# Mutations at the interface of a nanobody with a DUF1330 protein

The target is a DUF1330 domain-containing protein from Rhodobacterales.

Target sequence: MAVTVLALTTLHPGGDAALQTYLDVVGPLMESAGARLVSRHAVARVLAGDGPARYVSLVSYPSEAAVREVFESPAYLALSSVKAAAFSHYEVSLLDRMV

Starting nanobody (VHH), numbered sequentially along the chain: EVKLVESGGGLVQPGGSLRLSCAASGSYSWLDAMGWYRQTPGKQRDLVADINNGGSTKYGDSVKGRFTISRDNTKNTVYLQMNSLKPEDTAVYYCYGEQFGPLKYWGQGTQVTVSS

The predicted pose of the binder on its target:
Amino acid sequence: MAVTVLALTTLHPGGDAALQTYLDVVGPLMESAGARLVSRHAVARVLAGDGPARYVSLVSYPSEAAVREVFESPAYLALSSVKAAAFSHYEVSLLDRMV
Amino acid sequence: EVKLVESGGGLVQPGGSLRLSCAASGSYSWLDAMGWYRQTPGKQRDLVADINNGGSTKYGDSVKGRFTISRDNTKNTVYLQMNSLKPEDTAVYYCYGEQFGPLKYWGQGTQVTVSS
């Protein structure tokens, strides 16, 4: 059963090179796992609260196992310093469908 | 890293048509927007058309009604159908793509020449 992953990200100023490095590693992993971008949105205005992040992305995977293929991979796990240089805010969550 | 490869430029008579294609390749080549800009010597690049991932389009005023942009997300390819071409459409046409805003990609440019 297809599952959805939520990414909440804000880019680090001056982090474009690190962002490219991150995508160069994660892109092949996501493609191999069958991931498909559902949508990406920039937060235009925070209406209440502190706001989630600058960007909100939804990515579909064919299964939860496919999600683990990416996020538990050695290549992904090795990205800690790259992620810190690319993103000032980075949260990724597996979503459950409620309706 | 994403790479943009353009095709379809050339010489055409006024009133003619051309179809430009631009394919995005490389891992994670899902671009938030793709489109076309054009440049004549001594001028800045001007928007011709763009299309976002959801299919929303924008056109430059001088090409509205004559050019149509479309996108095939399964092939990561954008197309520009150029009809009723005029000599003032002569320019280098650049494929353009954006990823997360700060990551911008440009093709090499393809010459379009409209001349009798």

All structures and effects on binding are a model's predictions, plausible at best, and none is measured.

## The CDR3 face and the CDR2 edge

The first mutant carries F100M in the binder's CDR3, where the phenylalanine lies against target L11, L19, L23, R40 and Y55. It ranks about level with the starting design, which remains the baseline. Methionine keeps only L19 and L23, while binder Q99 settles against L23 and binder Y28 loses its hydrogen bond to R40. A flexible, nonpolar side chain appears able to stand in for the ring without offering an advantage.

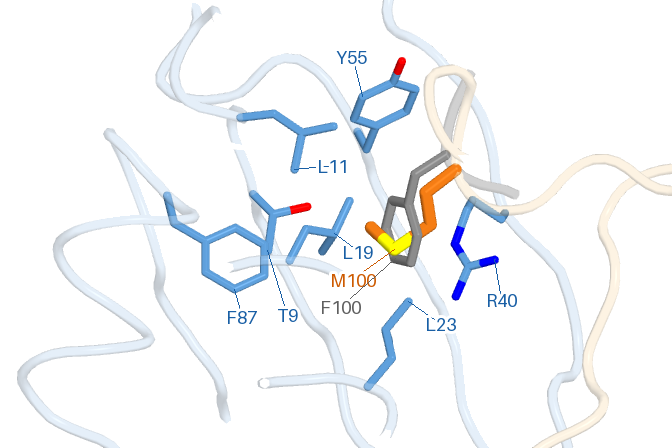
F100M beside target L11, L19, L23, R40 and Y55, with the old side chain in gray, the new one in orange and target residues in blue. These views use one predicted model apiece and draw its polar contacts as dashes; the text counts only contacts that most of the models share.

F100K replaces the same ring, with its contacts to the target leucines, R40 and Y55, by lysine. This mutant is predicted to bind far more weakly and is set aside. No reliable arrangement of the complex emerges. Lysine is about as long as methionine, so the likely problem is its positive charge, placed among leucines and next to an arginine.

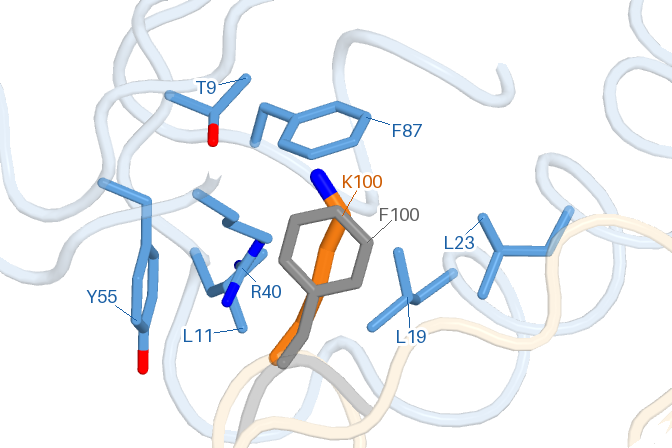
F100K with target L11, L19, L23, R40 and Y55.

The next mutant combines N53D in CDR2 with Y105I in CDR3. Binder N53 only grazes target L37, and Y105 forms a hydrogen bond with target Q20. The pair scores below the baseline and is dropped. Its placement is too uncertain to assign contacts. Isoleucine cannot supply the tyrosine's hydrogen bond, and aspartate is a poor neighbor for leucine, so either mutation could be responsible.

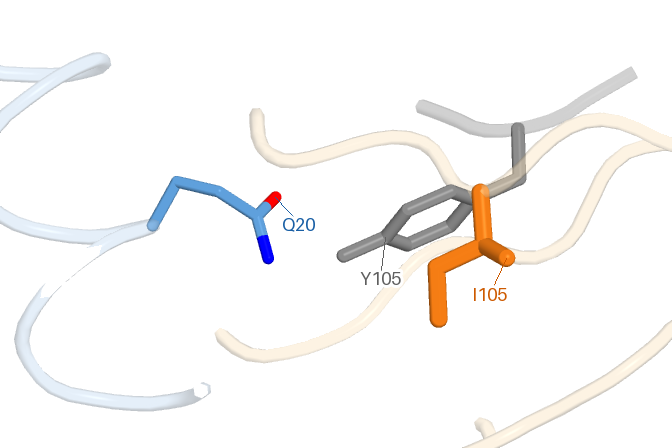
Y105I, one mutation of the pair, with target Q20.

N53F places an aromatic ring at the CDR2 position where asparagine brushes target L37. The modelled interface improves, and N53F enters the baseline. The ring rests against L37, although binder F100 loses contact with target L11. A larger, nonpolar side chain probably covers the leucine on this target strand better than a short amide does.

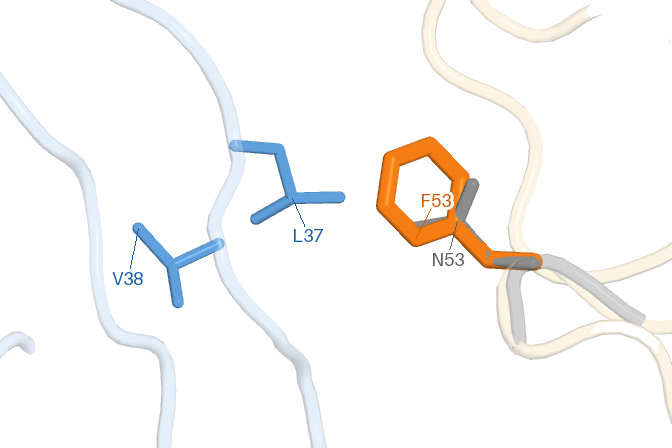
N53F beside target L37 and V38.

L103R changes a CDR3 leucine that lies against D16 and L19 on a target helix. The mutation is expected to reduce affinity and is not kept. Arginine retains L19 and adds a salt bridge to D16 and a hydrogen bond to target Q20. However, binder Y105 loses its own bond to Q20, and binder F100 parts from L19. The new polar contacts seem not to repay this disturbance of their neighbors.

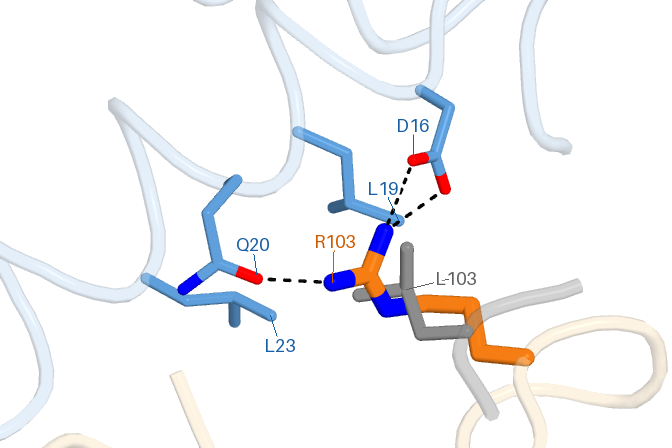
L103R with target D16, L19, Q20 and L23.

Q99V alters a CDR3 glutamine that makes only glancing contact with target L23. The mutant ranks better and becomes the baseline. Valine also stays at the margin, just reaching target L23 and R40. Binder F100 regains target L11 and gives up L23, and binder Y28 leaves target G27. The valine's own contacts do not explain the gain; its branched side chain may help position the loop.

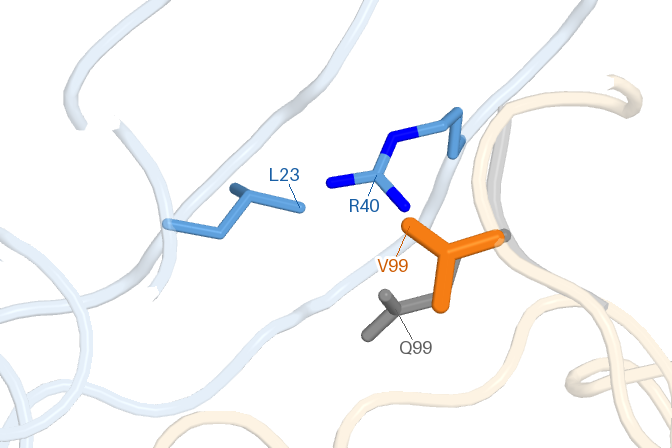
Q99V near target L23 and R40.

L103P and Y105K are made together in CDR3. In the current baseline, L103 touches target D16, L19 and Q20, and Y105 both leans on Q20 and hydrogen bonds to it. The mutant scores far below the baseline and is discarded. The nanobody cannot be placed with confidence. Proline may distort the backbone, and lysine may be a poor substitute for the tyrosine, but their effects cannot be separated.

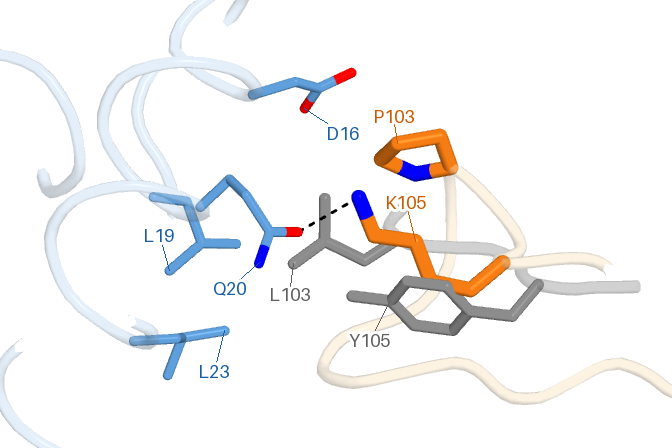
L103P and Y105K with target D16, L19, Q20 and L23.

## CDR1 and the surface around target R40

S27T adds a methyl group to a CDR1 serine that hydrogen bonds to target D24 and lies against both D24 and P28. Predicted affinity is essentially unchanged, and the baseline keeps serine. Threonine preserves the hydrogen bond and the P28 contact, which suggests that its hydroxyl does the same job and the methyl adds little.

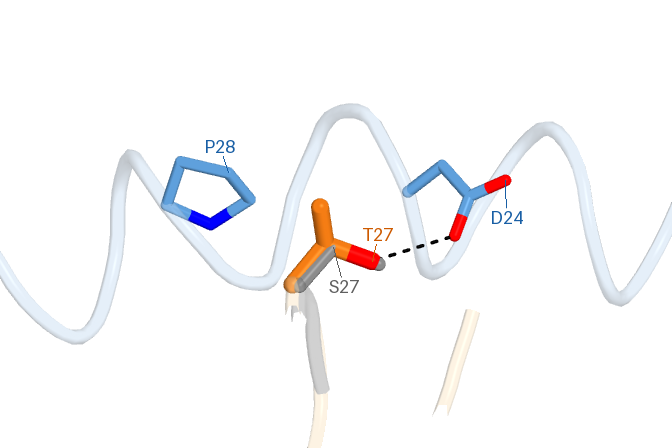
S27T beside target D24 and P28.

Y28F removes the hydroxyl from a CDR1 tyrosine that touches target L23 and M30 and hydrogen bonds to R40. The mutant ranks alongside the baseline and is not adopted. Phenylalanine retains only L23, and binder W30 loses its contacts with target A35, R36 and V59. The bond to R40 thus appears dispensable, though the contacts do not show why the other losses cost so little.

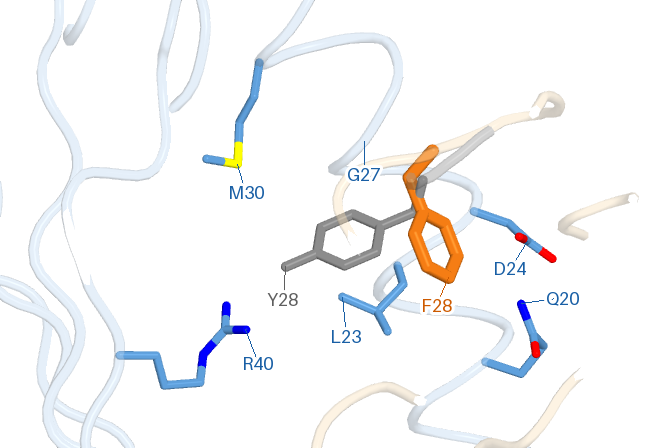
Y28F with target L23, G27, M30 and R40.

The next mutant pairs D32S in CDR1 with F100W in CDR3. Binder D32 lies against target R40 and forms a salt bridge with it. F100 touches target L11, L19, R40 and Y55, and its backbone hydrogen bonds to Y55. The combination is expected to reduce affinity sharply and is rejected. It yields no dependable binding geometry. Serine removes the charge that complements R40, and tryptophan may be too bulky for the site; either could contribute.

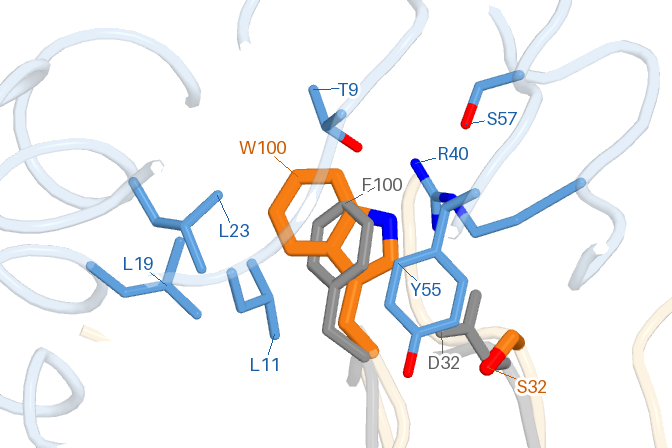
D32S and F100W with target L11, L19, L23, R40 and Y55.

D32E with F100I lengthens the acid paired with target R40 and puts a branched chain in place of the ring that meets L11, L19, R40 and Y55. The modelled interface deteriorates markedly, and the baseline stands. Glutamate only skims R40, with no salt bridge, and isoleucine keeps R40 and Y55 but misses the leucines. Binder Y28 also loses target M30, and binder L103 loses Q20. Preserving charge and hydrophobicity is apparently insufficient when the shapes change.

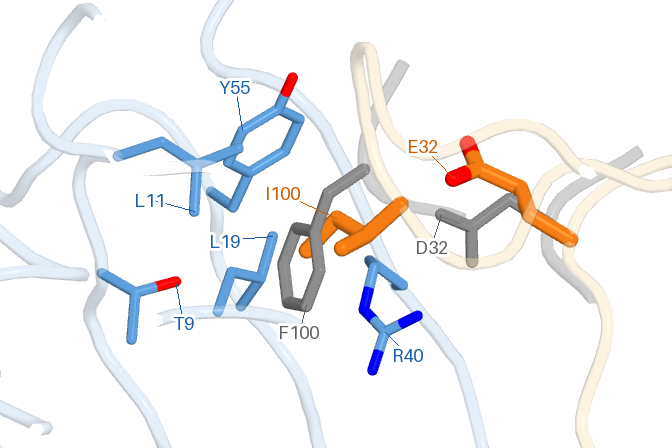
D32E and F100I with target L11, L19, R40 and Y55.

S27V substitutes valine for the CDR1 serine that bonds to target D24 and rests against P28. The mutant ranks far worse and is dropped. Valine loses both partners and makes only a faint contact with target E31. The backbone bond from binder E1 to D24 disappears, as do the links from binder Y28 to target M30 and R40. Since the similarly shaped threonine is tolerated, the likely cause is the absence of a polar group beside D24.

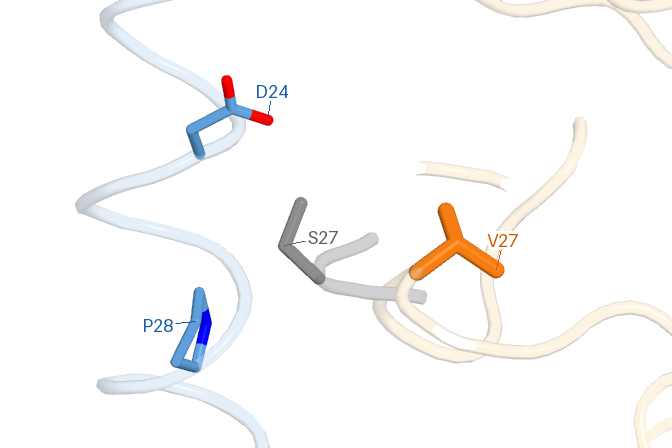
S27V with target D24 and P28.

S27N and W30Y both fall in CDR1. The serine meets target D24 and P28, and the tryptophan spreads across target M30, A35, R36, L37 and V59. This mutant is predicted to bind more weakly and is not retained. Asparagine touches D24 and P28 without a hydrogen bond. Tyrosine bonds to the A35 backbone but otherwise rests only on L37. Binder Y28 trades target M30 for G27, and binder P102 loses target D16. Reduced coverage by the smaller ring is a plausible cause, although S27N may share in it.

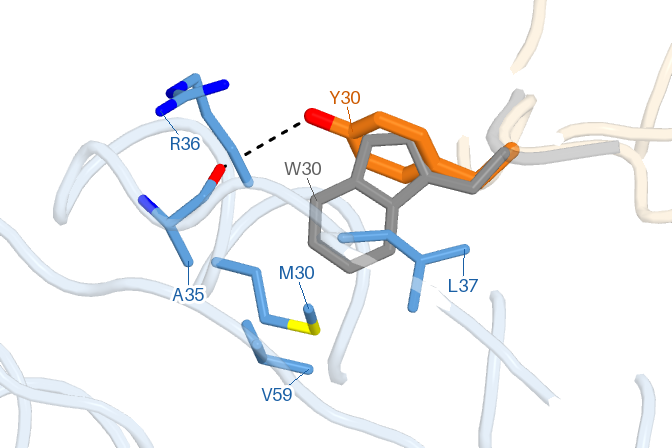
W30Y, one mutation of the pair, with target M30, A35, R36, L37 and V59.

S27K is combined with S29T, again in CDR1. S27 is the hydrogen bond partner of target D24, whereas S29 has no consistent contact with the target. The mutant scores above the baseline, and both mutations are carried forward. Lysine lies along target D24 and P28, threonine remains off the target, and binder Y28 regains target G27. A positive charge near D24 may help, although no salt bridge is modelled, or T29 may steady the loop. Neither mutation is tested alone.

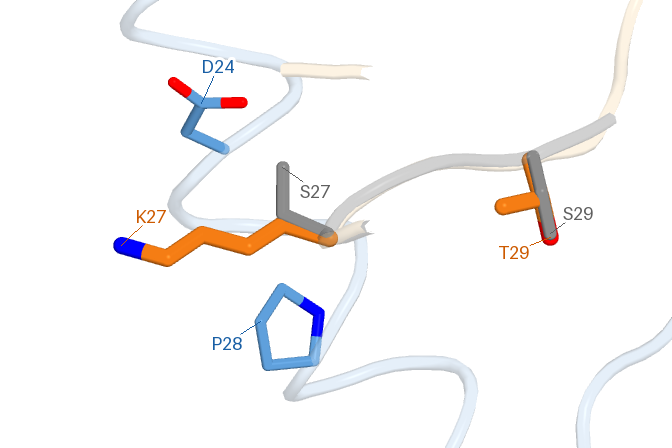
S27K and S29T with target D24 and P28.

D32L and F100L put leucine at both the CDR1 position that bridges to target R40 and the CDR3 position that meets target L11, L19, R40 and Y55. The pair is predicted to bind much more weakly and is discarded. Binder L32 makes no lasting contact, while L100 lies against target L23 and R40 and bonds to R40 through its backbone. Binder L31 picks up target L37, but Y28 loses target G27, M30 and R40. Losing the acid, the ring or both probably unsettles the arrangement around the arginine.

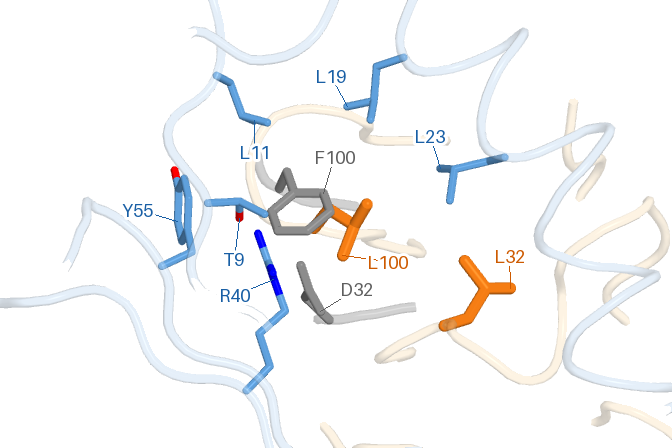
D32L and F100L with target L11, L19, L23, R40 and Y55.

A related mutant combines D32I with F100L, replacing the same partner of target R40 and the same ring beside Y55. It ranks far below the baseline, which is unchanged. Isoleucine touches R40 but cannot pair with its charge. Leucine reaches target L19, L23 and R40, again with a backbone bond to R40. Binder Y28 loses target M30 and R40, and binder F53 leaves L37. Nonpolar contact seems a poor replacement for the salt bridge, though F100L may also contribute.

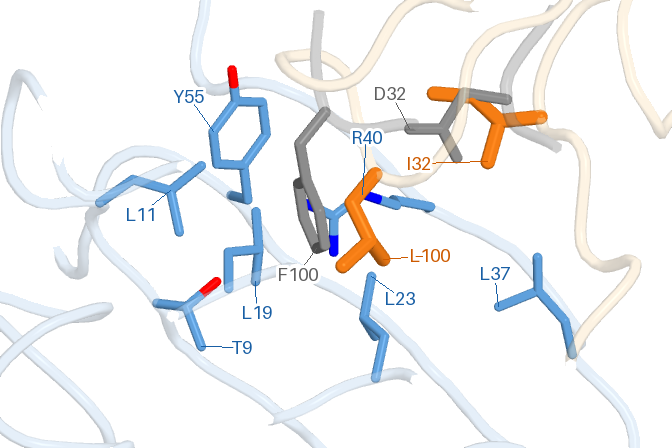
D32I and F100L with target L19, L23, L37, R40 and Y55.

Y28E and W30V change the aromatic residues of CDR1. Y28 lies against target L23, G27 and M30 and bonds to R40, and W30 covers target M30, A35, R36, L37 and V59. The mutations are expected to reduce affinity greatly and are not kept. The prediction settles on no trustworthy complex. An acid and a small branched residue presumably cannot cover the largely nonpolar surface that the rings occupy.

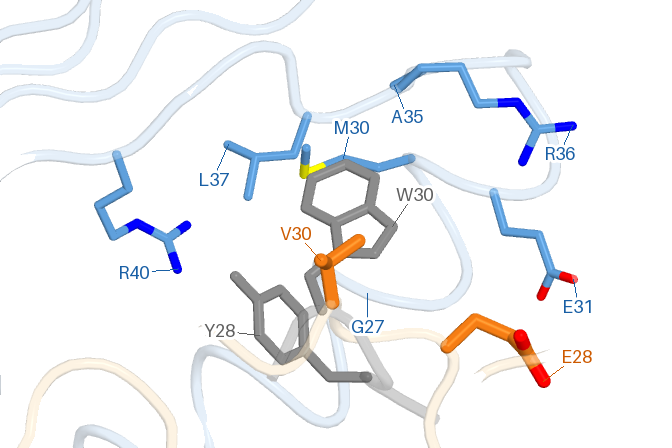
Y28E and W30V with target G27, M30, A35, R36, L37 and R40.

## CDR3 beside target D16 and Q20

A33I in CDR1 is paired with P102R in CDR3. Binder A33 has no persistent target contact, and P102 rests against target L11 and D16. The mutant is predicted to bind more tightly, and both mutations join the baseline. Arginine keeps the proline's contacts and adds a salt bridge to D16 and a hydrogen bond to the backbone of target H12. These additions offer a likely explanation. I33 stays off the target, but an effect within the nanobody cannot be excluded.

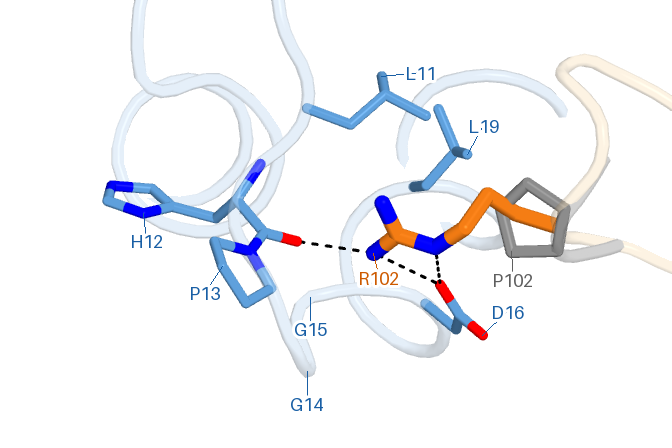
P102R, one mutation of the pair, with target L11, H12, P13, G14, G15 and D16.

Y105L replaces the CDR3 tyrosine that hydrogen bonds to target Q20. The modelled interface deteriorates severely, so tyrosine stays. Leucine has no stable contact with the target. Binder Y28 now touches and bonds to Q20, abandoning target M30 and R40, and binder D32 fits less closely against R40. Vacating Q20 may draw CDR1 out of position, spreading the cost well beyond the lost hydrogen bond.

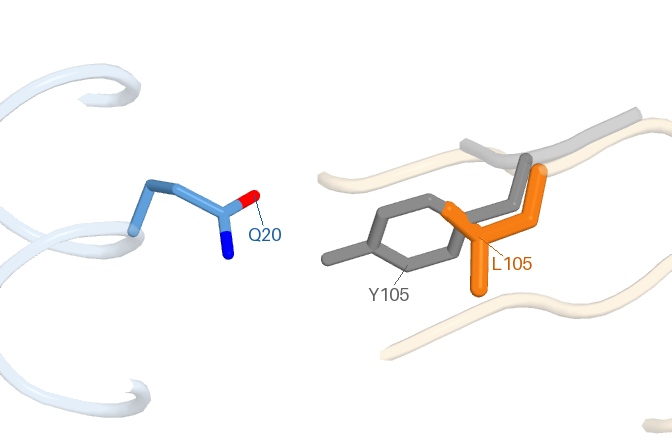
Y105L with target Q20.

## The whole interface

The best design carries S27K, S29T, A33I, N53F, Q99V and P102R. It ranks far better than the starting nanobody, and its interface is predicted with confidence.

Final sequence: EVKLVESGGGLVQPGGSLRLSCAASGKYTWLDIMGWYRQTPGKQRDLVADINFGGSTKYGDSVKGRFTISRDNTKNTVYLQMNSLKPEDTAVYYCYGEVFGRLKYWGQGTQVTVSS

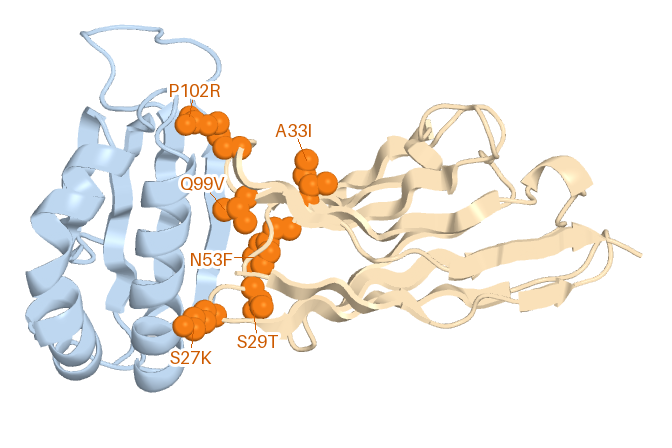
The final complex, with the target in pale blue, the binder in pale orange and the side chains that differ from the start as orange spheres.

The predictions favor a binder that meets target R40 with both an acid and a nonpolar side chain. Aspartate at binder position 32 supplies the salt bridge, and phenylalanine at 100 spans target L11, L19, R40 and Y55. Methionine is tolerated at 100, but lysine is strongly disfavored. Every joint replacement of 32 and 100 ranks far worse, although position 32 is never varied alone.

On the surface around target M30 and L37, the predictions favor aromatic binder residues: tyrosine or phenylalanine at 28, tryptophan at 30 and phenylalanine at 53. The evidence against smaller residues at 30 comes only from paired mutations.

Along the target helix, the preferred partners are more polar. Binder position 27, beside target D24, accepts serine or threonine, and lysine in company with T29, whereas valine should be avoided. Tyrosine is favored at 105 for target Q20, and every mutant lacking it ranks worse. Target D16 is well served by arginine at binder 102, introduced together with I33. The adjacent position 103 is best left as leucine, since arginine there forms a salt bridge to D16 as well but disrupts neighboring contacts. Valine is favored at 99 despite scarcely reaching the target, which suggests that residues supporting the loops matter alongside those that make the contacts.